Mutations in a minibinder designed against a SpoA protein

The target was the surface presentation of antigens (SpoA) protein of Terriglobus saanensis, or possibly one domain of it.

Target sequence: MESHPSWPVLSTLQVRMKVALPLPRFCVRDLLALQPGSVVGSGWNETEDVPLIGGETQVSWCEFETVEDRIAVRLTRLI

Starting binder sequence: SDEPLDATYEQDVEPRLDPDGDLVLVATRPAGILGLRAELVAYTEAELARARAARAAGLPPPPARRDRERRSPDVFYVIRKVDQ

The two are predicted to dock like this:
């Protein structure tokens, strides 16, 4: 297939897009303990979809993957 | 000190078509949390324990992900600080 059905919608967005993973258990202790190499659990497993934000509004759900040595996300559904 | 922060890990992305014509969203900037650079890694509980032990011993962490993509409810996203 030459293009994805969601491509026309996403390619026309003129706002910054970001994947956002809320960390409800991240606390002041975690922040103060951060050093290079520190690891902090998120409470999210990799089967859970994460929100994709366009501007200030969630536009989709997505999942992480690696493409060509870069981190990428795939849409799972719009809206 | 256990007071929760309203923190969110964020990764800026842009849409791209991969060679097979599938839509992907590719990272465009270093990701982070609260303005600090960090990366998202995927670990089982056993891998997380090994990563913590390796850090305590001053050793390199284990690989964040296997060679091929695999999705399991036993694999969790972990935030790892990458700043020098």
């Amino acid at each position: 297939m030459e293009s994805h059905p969601s491509w026309p919608v996403l390619s026309t967005l003129q706002v910054r897009m970001k994947v956002a993973l809320p960390l409800p258990r991240f606390c002041v202790r975690d922040l103060l303990a951060l050093q290079p190499g520190s690891v902090v659990g998120s409470g999210w497993n990799e089967t859970e979809d994460v929100p994709l934000i366009g501007g200030e509004t969630q536009v989709s759900w997505c999942e992480f993957e690696t493409v060509e040595d870069r981190i990428a996300v795939r849409l799972t559904r719009l809206i | 000190s256990d007071e929760p922060l309203d923190a969110t890990y964020e990764q800026d992305v842009e849409p791209r078509l991969d060679p097979d014509g599938d839509l992907v969203l590719v990272a465009t900037r270093p990701a982070g949390i609260l303005g600090l650079r960090a990366e998202l890694v995927a670990y089982t509980e056993a891998e997380l324990a090994r990563a913590r032990a390796a850090r305590a011993a001053g050793l390199p962490p284990p690989p964040a992900r296997r060679d091929r993509e695999r999705r399991s409810p036993d694999v969790f996203y972990v935030i790892r600080k990458v700043d020098q």

All structures and binding outcomes described here were predicted by computation, and none was measured.

Trial 1 changed binder Ala7 to Trp. The alanine lay against target Phe26 and made a backbone hydrogen bond with target Leu23. The mutation ranked lower than the template (the best design so far, here the starting one). Tryptophan kept both interactions and added side-chain contact with Leu23, but some distant contacts loosened, so its bulk may have shifted the binder.

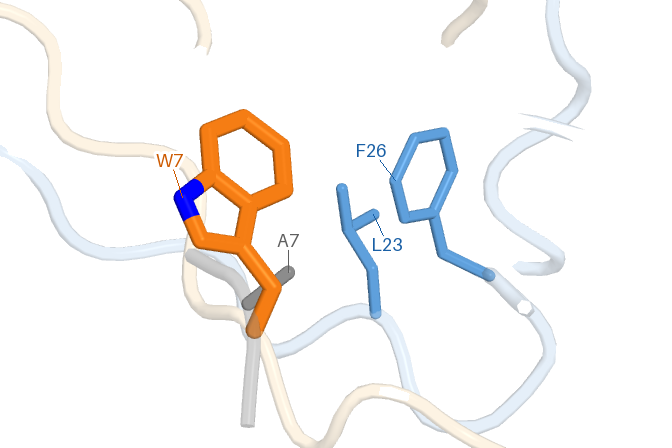
Ala7 to Trp beside target Leu23 and Phe26, with the old side chain in gray, the new one in orange and target residues in blue. Throughout, dashed lines are the polar contacts of just the one model drawn; the text follows the consensus of the predictions, so the two can differ.

Trial 2 changed Val26 to Gln, at a binder strand position with no lasting target contact. The score was essentially unchanged. Glutamine found no steady partner either, which probably explains the tolerance.

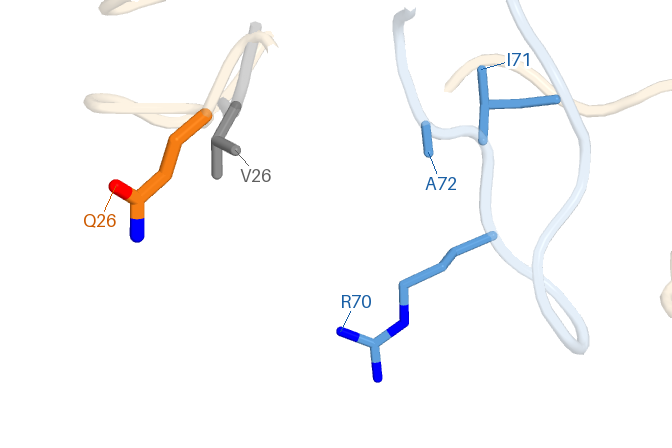
Val26 to Gln, with target Arg70, Ile71 and Ala72.

Trial 3 combined Pro19 to Ala, Ser72 to Asp and Val75 to Lys. Pro19 had no steady partner, while the other two bonded to target Glu46 through their backbones, Val75 also resting against it. The set was predicted to be harmless. Both bonds survived, as might be expected of interactions made by the main chain.

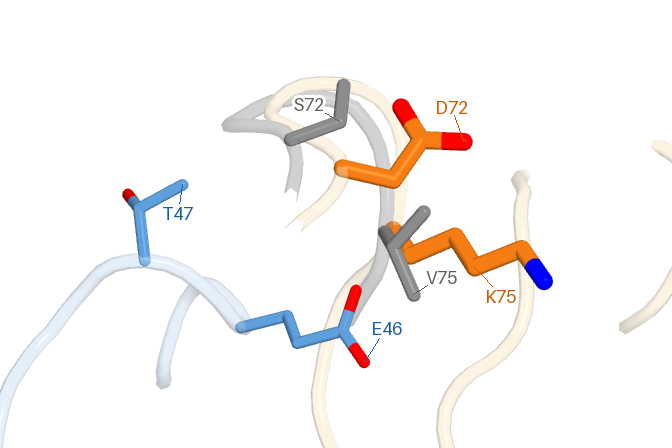
Val75 to Lys and Ser72 to Asp, with target Glu46 and Thr47.

In trial 4, Ile33 to Ala shortened a binder loop residue that touched target Leu23 and Phe26. Predicted binding was weaker. Alanine reached neither residue, suggesting that this hydrophobic patch needed a larger nonpolar side chain to cover it.

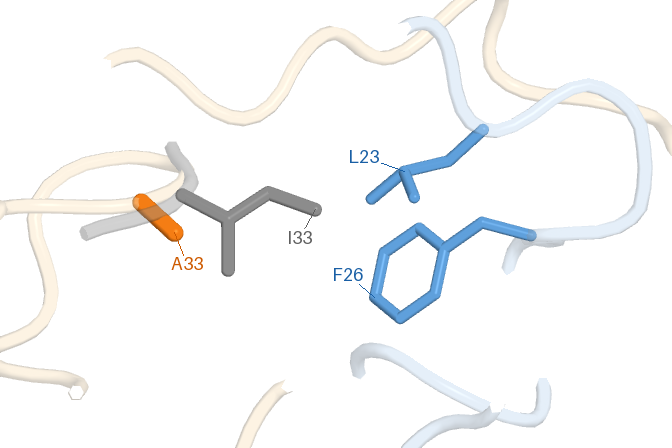
Ile33 to Ala, with target Leu23 and Phe26.

Trial 5 introduced Leu5 to Glu, Arg16 to Asp and Arg55 to Lys. Leu5 nestled among target Phe26, Cys27, Val28 and Leu31, Arg16 only grazed target Trp7, and Arg55 hydrogen-bonded to target Gln35 and the Pro36 backbone. The calculation strongly disfavored this variant and could not place it reliably on the target. Putting a charge into the nonpolar site of Leu5 was a plausible cause, although no mutation was tested alone.

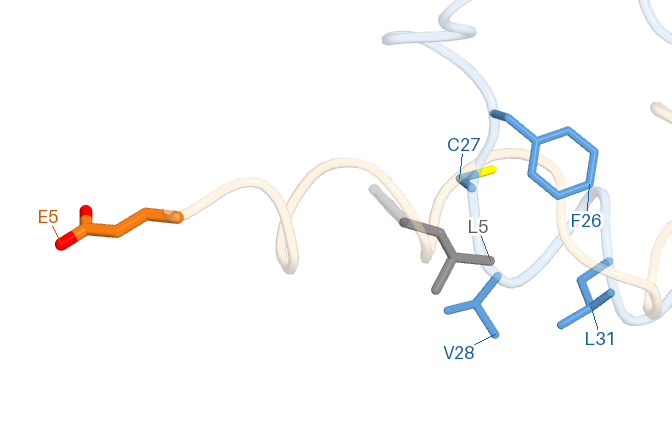
Leu5 to Glu, laid onto the template's pose, with target Phe26, Cys27, Val28 and Leu31.

Trial 6 made Asp2 to Glu, Ala7 to Lys and Arg71 to Lys. Asp2 formed a salt bridge with target Arg29, and Ala7 touched target Phe26. Arg71 paired with target Glu63 and bonded to the backbones of target Glu46 and Phe64. The variant was inferior by the score. Glu2 and Lys7 retained the earlier contacts, whereas Lys71 lost the Glu63 salt bridge and the Glu46 bond. Lysine cannot donate hydrogen bonds as widely as arginine, which may have mattered, but so may the larger residue at position 7.

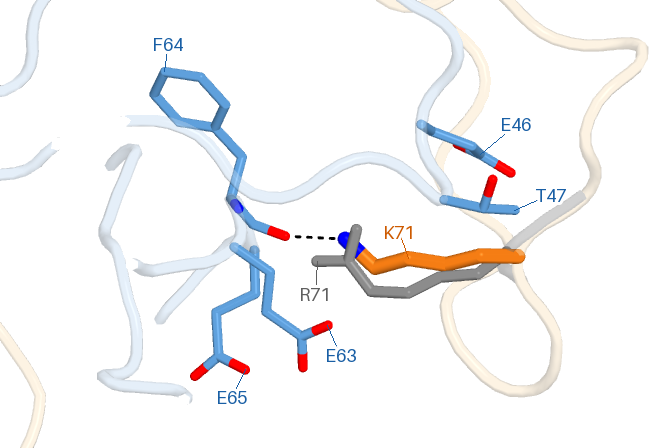
Arg71 to Lys, with target Glu46, Thr47, Glu63, Phe64 and Glu65.

Trial 7 comprised Ala7 to Met, Pro15 to Met and Leu17 to Tyr. Ala7 adjoined target Phe26, Pro15 met target Trp7, Leu10 and Met17, and Leu17 met target Ser3 and Trp7. These ranked far lower than the template. The methionine at position 7 stayed on Phe26, but binder positions 15, 17 and 23 all lost touch with the target's N-terminal region. The penalty could not be assigned to one mutation, although position 7 had again been enlarged.

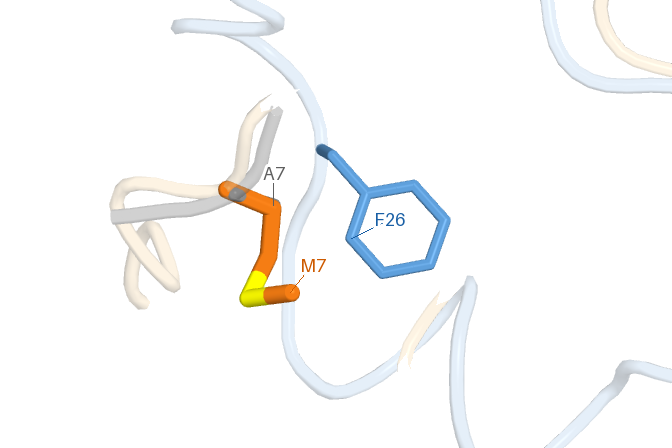
Ala7 to Met, with target Phe26.

In trial 8, the mutations were Asp22 to Pro, Glu69 to Asn and Arg80 to Ala. Asp22 brushed target Arg74, Glu69 had no steady contact, and Arg80 lay along target Gly37 and Val39. Predicted binding was about the same. Pro22 settled against Arg74, while Ala80 only skimmed target Ser38. Either the arginine contributed little or the changes offset each other.

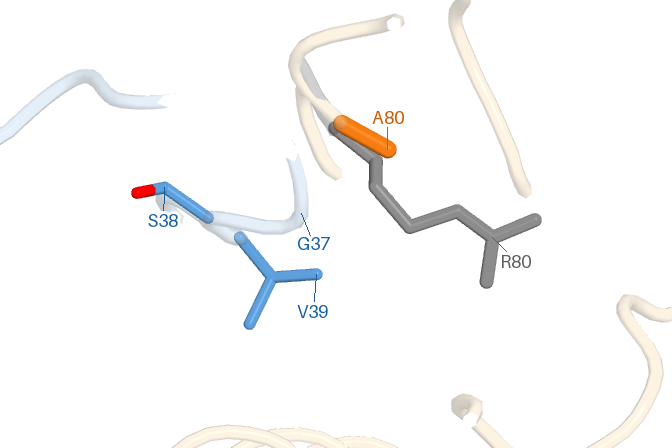
Arg80 to Ala, with target Gly37, Ser38 and Val39.

Trial 9 changed Val24 to Leu, where the valine made glancing contact with target Val73 and Arg74. The calculation was indifferent. Leucine also only grazed Val73, so the added carbon apparently buried little.

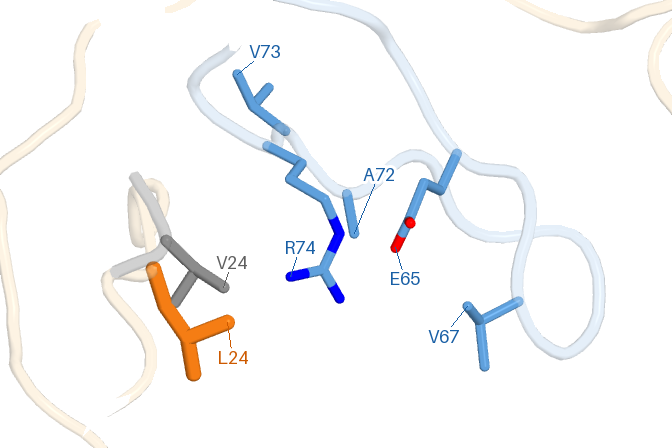
Val24 to Leu, with target Glu65, Val67, Ala72, Val73 and Arg74.

Trial 10 tested Leu34 to Trp, replacing a side chain that rested on target Phe26 and Leu31. It ranked level with the template. Tryptophan kept only Leu31, suggesting that contact with Phe26 from this position was dispensable.

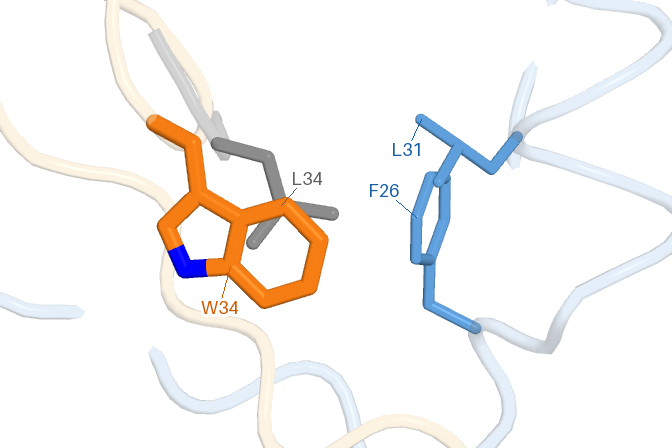
Leu34 to Trp, with target Phe26 and Leu31.

In trial 11, Asp18 to Thr removed a binder charge that had no consistent target partner. This was predicted to be harmless. Threonine likewise stayed clear of the target, and the surrounding contacts were unchanged.

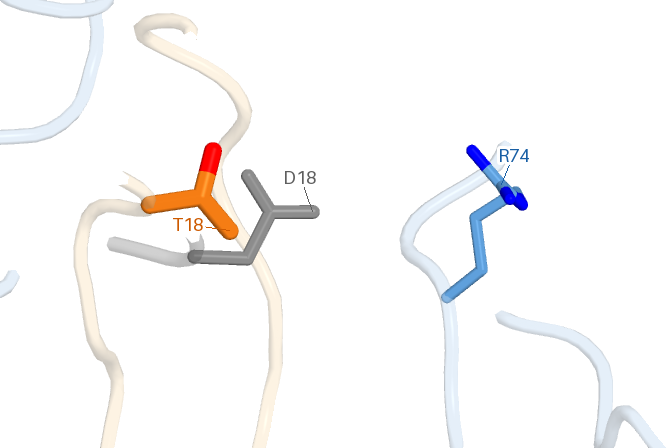
Asp18 to Thr, with target Arg74.

Trial 12 changed Pro15 to Val, at the position touching target Trp7, Leu10 and Met17. The score hardly moved. Valine kept only Met17, and binder Leu23 lost contact with target His4, Trp7 and Leu10. The same losses had occurred in trial 7, so they alone were unlikely to explain that result.

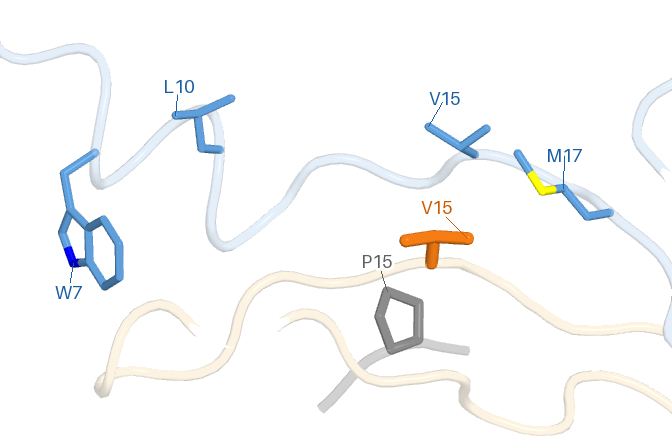
Pro15 to Val, with target Trp7, Leu10, Val15 and Met17.

Trial 13 changed Pro4 to Leu, in a binder loop where the proline lightly touched target Pro24, Phe26 and Cys27. The mutation was favored by the calculation, and this design became the template. Leucine lay against target Arg25, perhaps covering the nonpolar stem of that side chain. Removing proline may also have freed the backbone next to binder Leu5.

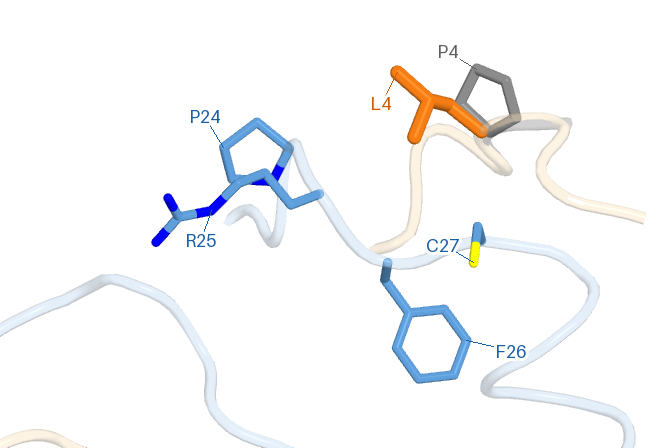
Pro4 to Leu, with target Pro24, Arg25, Phe26 and Cys27.

Trial 14 combined Leu34 to Ala, Arg52 to Gln and Arg55 to His. Leu34 touched target Phe26 and Leu31. In this template, the two helix arginines bonded to the backbones of target Val39 and Gly37, respectively. The variant ranked about equally and was not kept. Gln52 and His55 stayed against the same target strand without those bonds, and Ala34 scarcely reached Leu31, so none of the original side chains appeared essential.

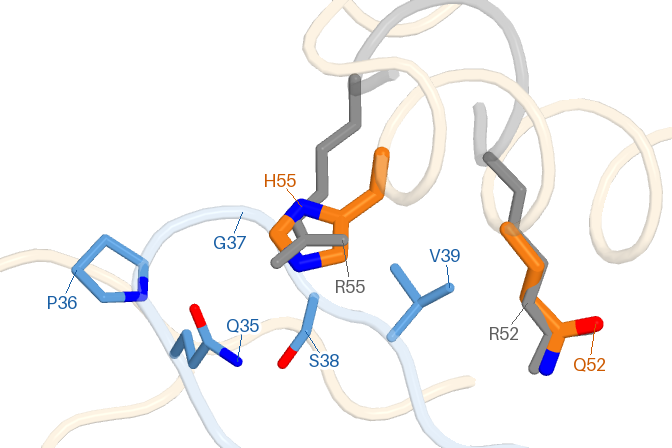
Arg55 to His and Arg52 to Gln, with target Gln35, Pro36, Gly37, Ser38 and Val39.

Trial 15 made Leu4 to Tyr, Arg16 to Tyr and Arg65 to Ser. Leu4 touched target Arg25, and neither arginine had a steady partner. Predicted binding was neither stronger nor weaker. Tyr4 covered target Arg25 and Cys27, while Tyr16 met target Val67 and hydrogen-bonded to target Glu68. The contacts did not explain why these additions brought no gain.

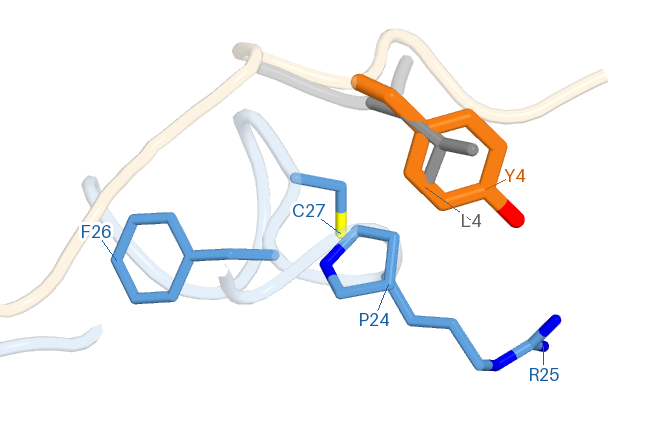
Leu4 to Tyr, with target Pro24, Arg25, Phe26 and Cys27.

Trial 16 introduced Thr8 to Ser, Leu36 to Arg and Arg55 to His. Thr8 touched target Ala20 and Pro22, Leu36 grazed target Leu31 and Leu34, and Arg55 lay on target Gly37 and Ser38, bonding to the Gly37 backbone. The variant was superior by the score and became the template. Ser8 made only light contact, Arg36 lay more firmly against Leu31 and Leu34, and His55 bonded to the backbone of target Pro36. The long arginine chain may have covered the leucines better, but no mutation was isolated, and His55 had also appeared in the neutral trial 14.

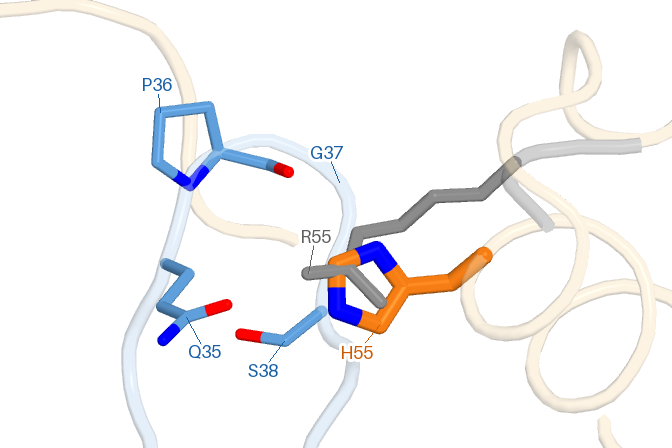
Arg55 to His, with target Gln35, Pro36, Gly37 and Ser38.

This design was the best overall, ranking higher than the start with a confidently predicted interface. It carried Pro4 to Leu, Thr8 to Ser, Leu36 to Arg and Arg55 to His.

Final binder sequence: SDELLDASYEQDVEPRLDPDGDLVLVATRPAGILGRRAELVAYTEAELARARAAHAAGLPPPPARRDRERRSPDVFYVIRKVDQ

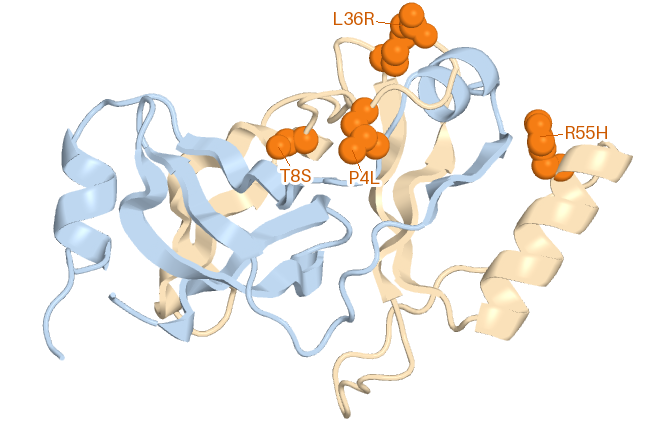
The whole final complex, with the target in pale blue, the binder in pale orange and side chains that differ from the start as orange spheres.

Overall, the predictions favored a binder that paired with the target's backbone and covered its nonpolar patches. Binder residues 7 to 13 ran along target Met17 to Leu23, and binder residues 75 to 81 along target Gly37 to Glu46. Binder Leu25 sat on target Leu52 and Val73, and binder Tyr77 on target Trp44 and Phe64, although neither was mutated.

Around target Phe26, the calculations favored a sizeable hydrophobic residue at binder position 33, a small one at 7 and, less certainly, leucine at 5. At position 4, leucine was preferred to proline, and tyrosine appeared acceptable. Ser8, Arg36 and His55 were favored as a group, while positions 15, 18, 24, 26 and 34 were tolerant of the substitutions tried. The changes to avoid were shrinking Ile33 and enlarging Ala7, and, on evidence from combined mutations only, placing a charge at position 5 or giving up the arginine at 71 that paired with target Glu63.